An arginine sits on one strand of our target, two places along from an aspartate, presenting opposite charges side by side. The target is a MaoC-like domain-containing protein from Burkholderiales, and the binder is a nanobody. Every structure and binding effect here is a model's prediction, presumably a reasonable guess, but never a measurement.

Here is the target: MQNETTLKAGATMSFRKTMTVAEQAFFTGISGNLAPLHVDAAAAREAGFTNMLSFEMAVLALASTCLNRIAGKAWRLGKLDLAFDAPVVVGSTIEAIATVTGVAATALTFDVRCVIDTEDGGRQVIGGTAAMLPLVG

And here is the starting nanobody: QVQLVQSGGGLVQAGGSLRLSCAASVRIDKILFMGWYRQAPGKQRELVADIFKRKSIRYADSGKGRFTISRDNAKNTVYLQMNRLKPEDTAVYYCHAHRHGEDTEAAWGQGTQVTVSS

Backbone model:
Amino acid sequence: MQNETTLKAGATMSFRKTMTVAEQAFFTGISGNLAPLHVDAAAAREAGFTNMLSFEMAVLALASTCLNRIAGKAWRLGKLDLAFDAPVVVGSTIEAIATVTGVAATALTFDVRCVIDTEDGGRQVIGGTAAMLPLVG
Amino acid sequence: QVQLVQSGGGLVQAGGSLRLSCAASVRIDKILFMGWYRQAPGKQRELVADIFKRKSIRYADSGKGRFTISRDNAKNTVYLQMNRLKPEDTAVYYCHAHRHGEDTEAAWGQGTQVTVSS
């Protein structure tokens, strides 16, 4: 293993991904969620969006990549406390960022956000905190 | 390797103001976000404020309305103006920068002590 993330307060990881119709279709299949705003572009356009809305939970899943890459194999996700600040349309490129805020034997704590690019620089679409718990305990 | 050099800080009476500065060794348009965390003794490091890309600003609730983050691209510098300081704001303040696409490495400044006396 050549990836040497030092697990301490301030450790930061980002992960960037474009969420296309392919990702939308996979998450539709995973979740069984067929709400028209997520699966019917015509319905989404009637509601005023340029495309179907990405699933909030699929966008959030990108942050889990950051969390696991920082924490390593001895930890599992235990808690999320966050808000979905804005809708995201299919086709958007999202960057998830996690920063370690605390390291203890019983928990790792993180600041978490997901952002998209805008013409004004960027917009946060998810923000909050996460905690990871030890696998063995 | 981004280097961050902090200045400002010190001792101030409650209700006073301080301005922290953080200069980057690279052009700040190559930085995804830049801002400030703080850490009081025995506590976790916490976000204070940052600027995402050029204009998107985030403030922690603890300083919202009292603290202002800004940037000067010509000087590769980010500033934190802290007004109406309270004893609870006493901490070491760390400048923080993260470059786009990096897996693990965030740059941190050396830390600046801010002490607010009653």

Numbering runs sequentially along each chain, without an antibody scheme. That arginine is the target's Arg113, and its neighbour is Asp111. All replacements are in the nanobody, and each mutant is built on and compared with the incumbent, the best design so far.

We begin with E102D, which leaves predicted affinity about the same. This CDR3 side chain only grazes the target around Met13 and Ser14 at either length, so we keep the starting design.

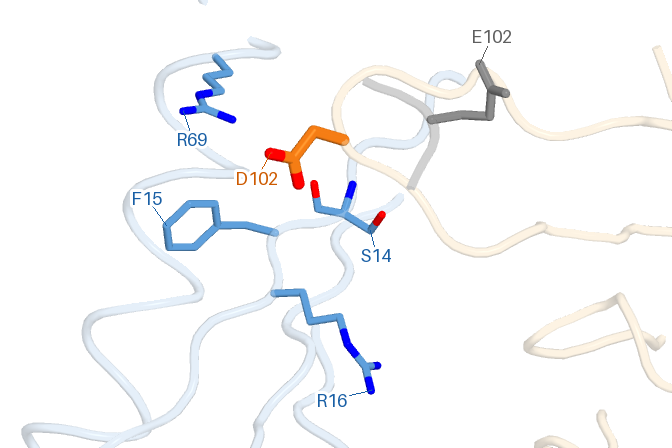
E102D near target Ser14, Phe15, Arg16 and Arg69, with the old side chain gray, the new one orange and target residues blue. Throughout, dashed lines are the polar contacts of just the one model drawn; the discussion ignores those that don't recur across predictions.

L32F+F52V+R58G is expected to hurt badly. In the incumbent, Leu32 rests on target Glu95 and Ile97, Phe52 covers Val115 and Gly122, and Arg58 forms a salt bridge with Asp111. The model cannot place the mutant reliably, and we cannot single out a culprit.

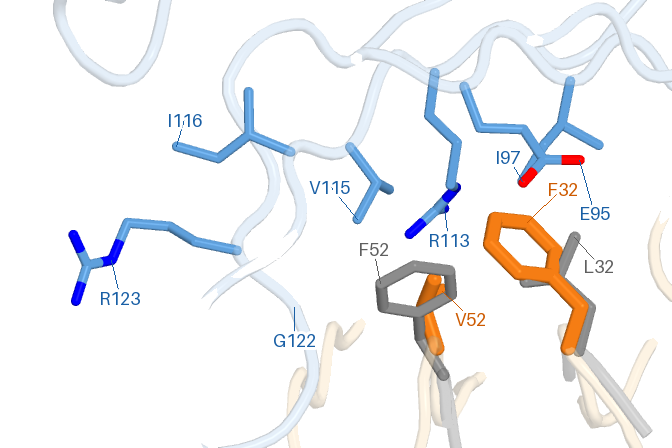
F52V and L32F, with target Glu95, Ile97, Arg113 and Val115.

K55R makes no real difference to the score. Both side chains lie against target Asp120, and the arginine's added hydrogen bond to that backbone brings no evident benefit.

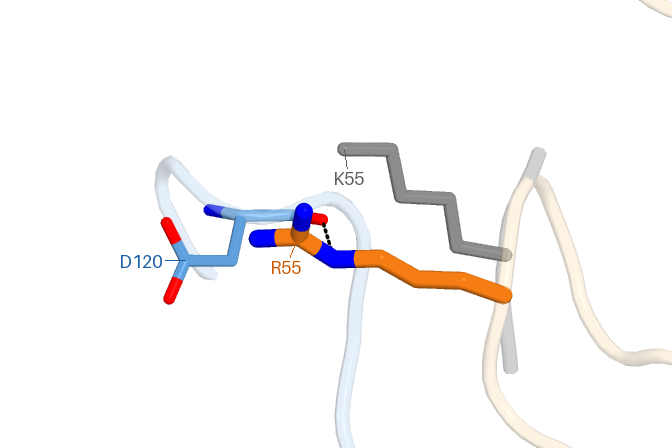
K55R beside target Asp120.

K53Q+R54S+D103E is expected to enhance affinity greatly, and becomes the incumbent. Gln53 gives up the lysine's salt bridge to target Asp117, but also escapes the like charge of Arg16. Where Arg54 hardly reached the target, Ser54 settles against its loop, hydrogen bonding to the backbone of Asp120 and Gly122. Position 103 stays peripheral. A closer fit of CDR2 is a plausible cause, though this mutant alone cannot divide the credit.

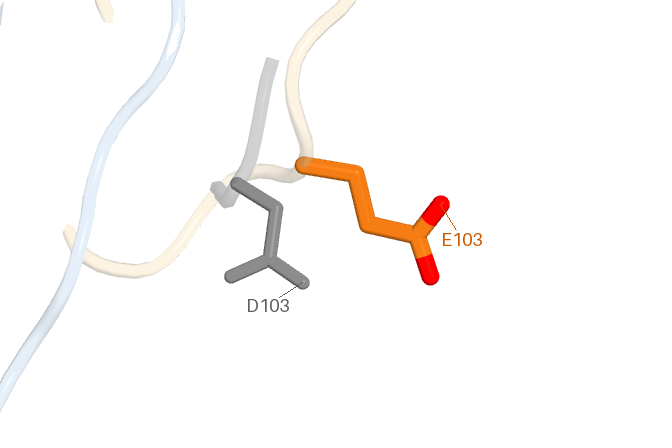
D103E, with the old binder laid onto the new pose and no target residue close enough to draw.

With S56I, the nanobody is far less likely to bind, by the model. Ser56 has no stable contact in the incumbent, whereas isoleucine presses on target Gly122 and Arg123. Meanwhile, the nanobody's Ser54 loses both hydrogen bonds, suggesting that the branched side chain disturbs the fit next door.

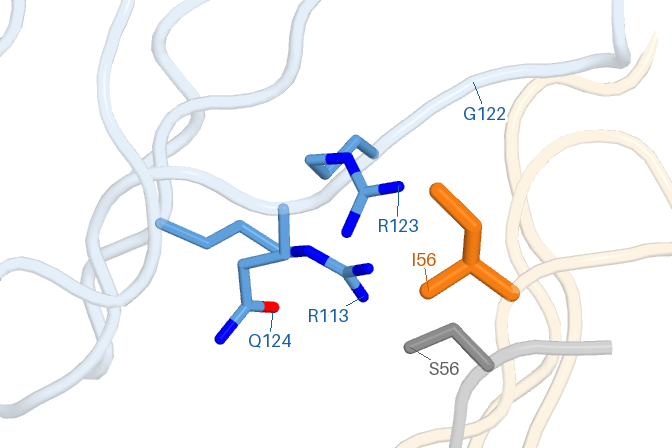
S56I, with target Arg113, Gly122, Arg123 and Gln124.

R58P is also far inferior by the score. Arg58 pairs with target Asp111 and leans on Gln124; with proline, no trustworthy complex emerges. Proline removes the charge and may also distort the nanobody's strand.

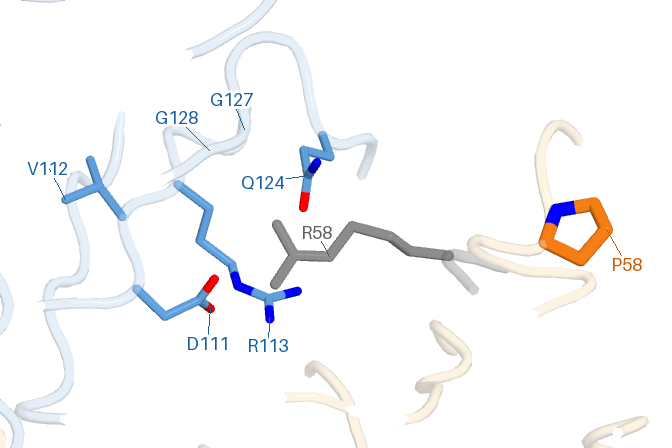
R58P laid onto the earlier design's pose, with target Asp111, Arg113 and Gln124.

H100R is expected to help, and we carry it forward. The histidine hydrogen bonds to target Arg16, while the longer, positive arginine reaches Asp117. That probably pays because it gives the aspartate a salt bridge again, this time from CDR3.

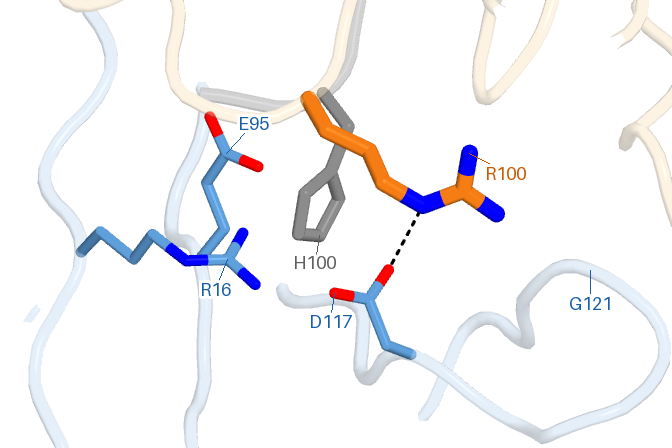
H100R, with target Arg16, Glu95, Asp117 and Gly121.

The model expects F33L to reduce affinity. Phe33 spans target Ile97 and Arg113, but leucine keeps only the arginine contact. The broad ring seems better suited to covering both.

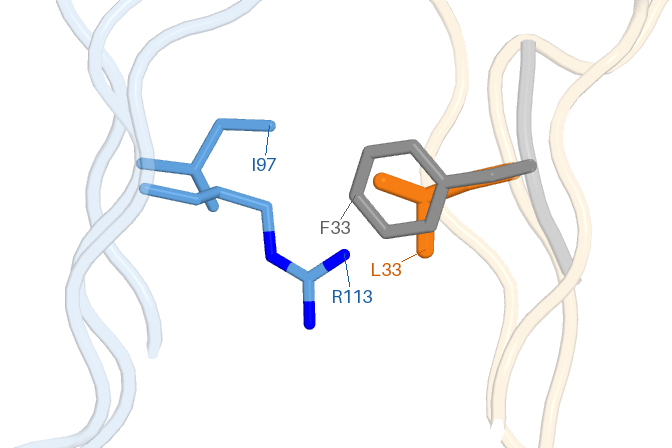
F33L, with target Ile97 and Arg113.

L32Y scores about level with the incumbent. Leu32 now only skims the target, whereas tyrosine lies on Val115, Gly121 and Gly122 and hydrogen bonds to Asp117 and the Ile116 backbone. The nanobody's Gln44 loses packing elsewhere, which may offset these gains. Leucine stays.

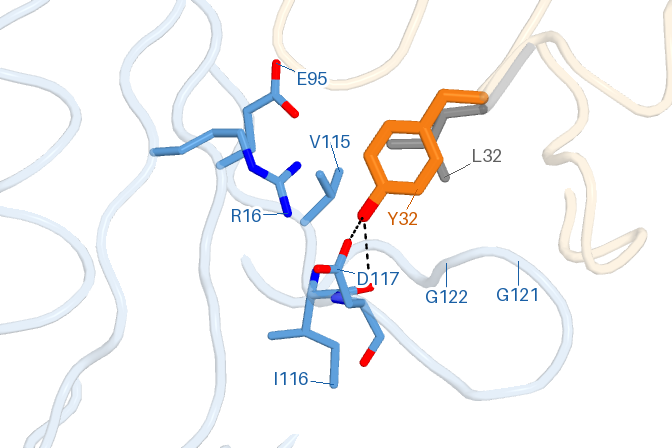
L32Y, with target Val115, Ile116, Asp117, Gly121 and Gly122.

For F33L+G101I+E103M, predicted affinity falls steeply. Leu33 loses target Arg113 and scarcely meets Ile97, while positions 101 and 103 remain marginal near Ser14. F33L is already unfavourable alone; the contacts do not show what the other two contribute.

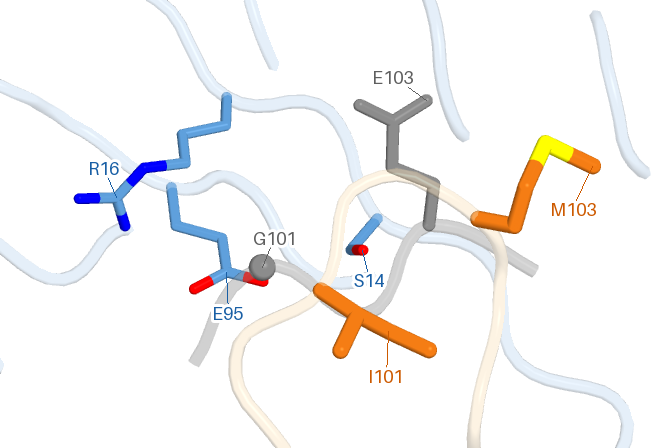
E103M and G101I, with target Ser14, Arg16 and Glu95.

F52S+R100P+A106T is inferior by the score. Phe52 covers a patch made of target Arg113, Val115, Gly122, Arg123 and Gln124, which serine all but abandons. Proline forfeits the Asp117 salt bridge, and Thr106 sits on target Thr12 as alanine does. Either loss could explain the drop.

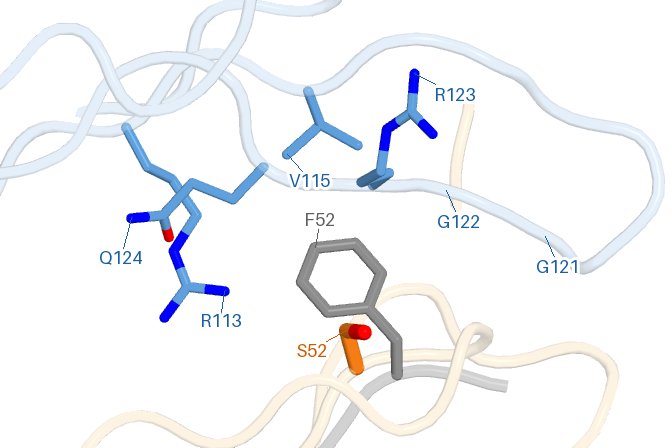
F52S, with target Arg113, Val115 and Gly121 through Gln124.

F52D+T104G+A106V is expected to hurt severely. Asp52 trades the ring's packing for a hydrogen bond to the backbone of target Gln124. Gly104 loses a faint contact with Thr12, and Val106 still rests there. Putting a charge on a partly nonpolar patch is my main suspect, though it is not isolated here.

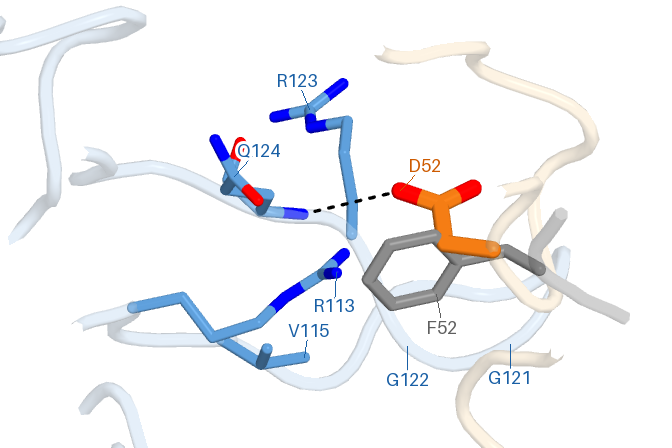
F52D, with target Arg113, Val115 and Gly121 through Gln124.

R58W+H98N+A106L makes binding less likely, by the model. Tryptophan cannot supply the salt bridge to target Asp111, and Asn98 loses the histidine's hydrogen bond to Glu95 and its packing on Ile97. Leu106 moves from Thr12 to Thr99 and gains a backbone hydrogen bond with Gly10, apparently too little compensation.

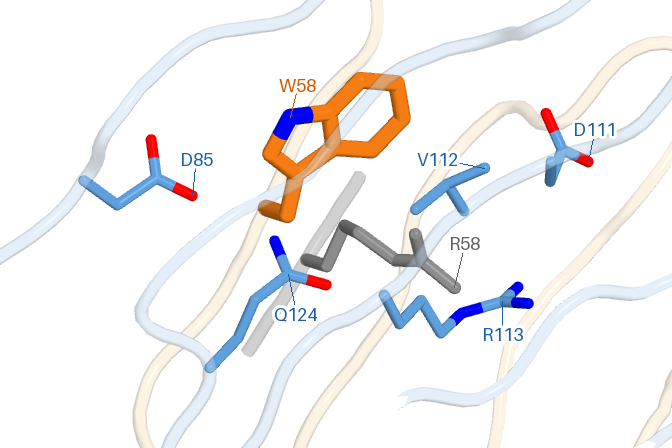
R58W, with target Asp111, Arg113 and Gln124.

G101R is expected to reduce affinity. Glycine merely brushes target Arg16 and Glu95, while the new arginine lies directly against Arg16. Repulsion between the two is a reasonable explanation, as is lost flexibility in CDR3.

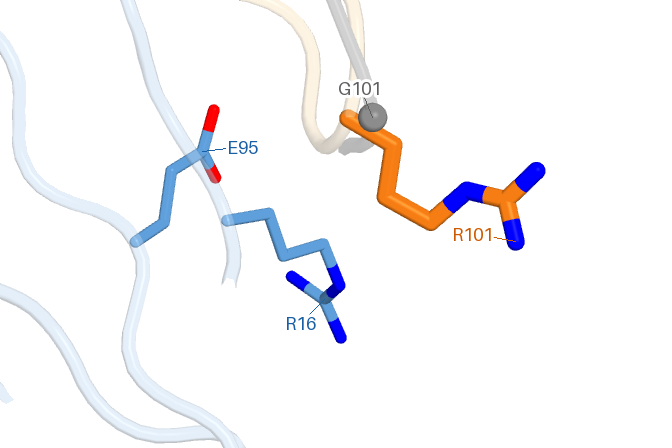
G101R, with target Arg16 and Glu95.

R58D comes out inferior by the score. An acid might seem a natural partner for target Arg113, but the short aspartate hardly reaches it, and the bridge to Asp111 disappears. Every replacement tried here removes that bridge, so it probably outweighs the cost of placing Arg58 near another arginine.

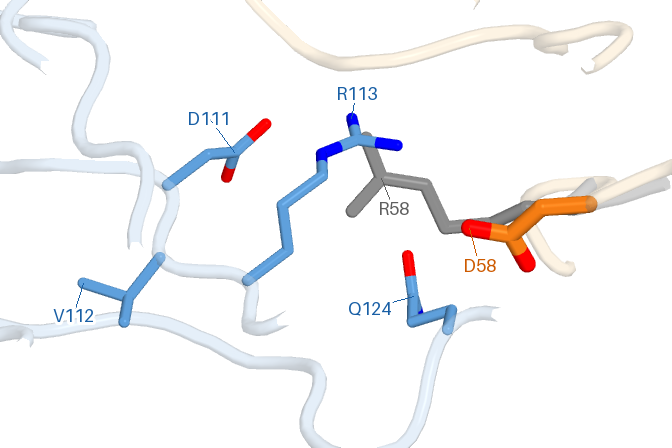
R58D, with target Asp111, Arg113 and Gln124.

F52L is expected to enhance affinity, and takes over as incumbent. Leucine keeps target Val115 and Arg123 while releasing the ring's other contacts, and the nanobody's Arg100 gains a hydrogen bond to the Gly121 backbone. That bond also appears in inferior mutants, so it cannot be the whole explanation. Perhaps leucine simply fits more comfortably while remaining hydrophobic.

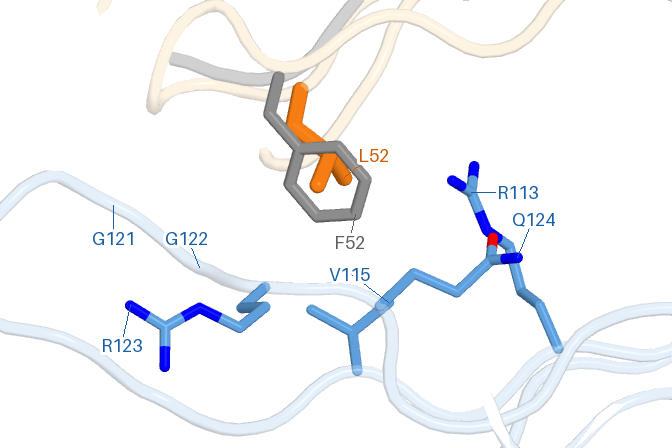
F52L, with target Arg113, Val115 and Gly121 through Gln124.

S54R, which restores the original residue, is far inferior by the score. Serine nestles against target Asp120 and Gly121 and hydrogen bonds to the Gly122 backbone; arginine manages only a bond to the Asp120 backbone. This isolates the value of serine, whose small size seems to suit the loop.

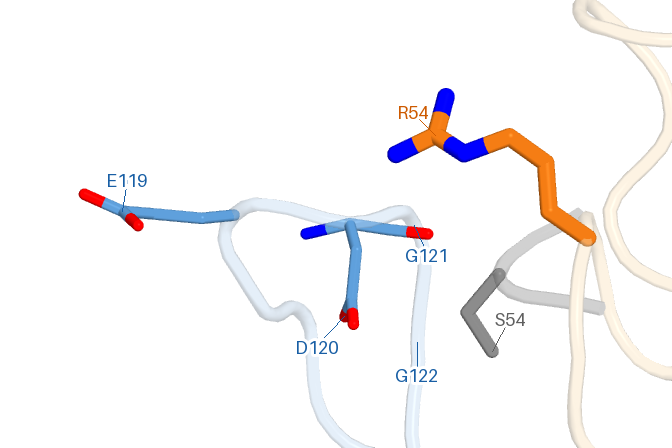
S54R, with target Glu119, Asp120, Gly121 and Gly122.

The best design overall therefore carries K53Q+R54S+D103E+H100R+F52L. It is far superior to the start by the score, and the model is confident in its interface.

Its sequence is: QVQLVQSGGGLVQAGGSLRLSCAASVRIDKILFMGWYRQAPGKQRELVADILQSKSIRYADSGKGRFTISRDNAKNTVYLQMNRLKPEDTAVYYCHAHRRGEETEAAWGQGTQVTVSS

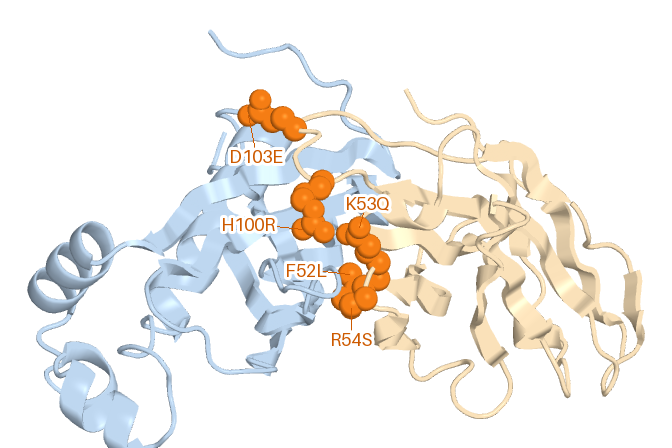
The final complex, with the target pale blue, the binder pale orange and side chains that differ from the start as orange spheres.

So what does this target want? The predictions favour long, positive side chains at nanobody positions 58 and 100, reaching target Asp111 and Asp117. They favour an aromatic ring at 33 across Ile97 and Arg113, a medium-sized hydrophobic residue at 52 on Val115 and Arg123, and small serines at 54 and 56 beside the target's Asp120 to Gly122 loop.

Other modelled contacts are worth preserving, though none is tested alone. The nanobody's Asp50 pairs with target Arg113, and its His98 bonds to Glu95. Framework residues Tyr37, Gln44, Arg45 and Trp108 engage target Asp111, Thr109, Thr101 and Gly10, respectively.

The predictions argue against bulk at 54 or 56, against giving up arginine at 58, and against arginine at 101 facing target Arg16. Less directly, they discourage small polar or acidic residues at 52. The single replacements at 32, 55 and 102 change little, so an extra contact is no guarantee of better predicted binding.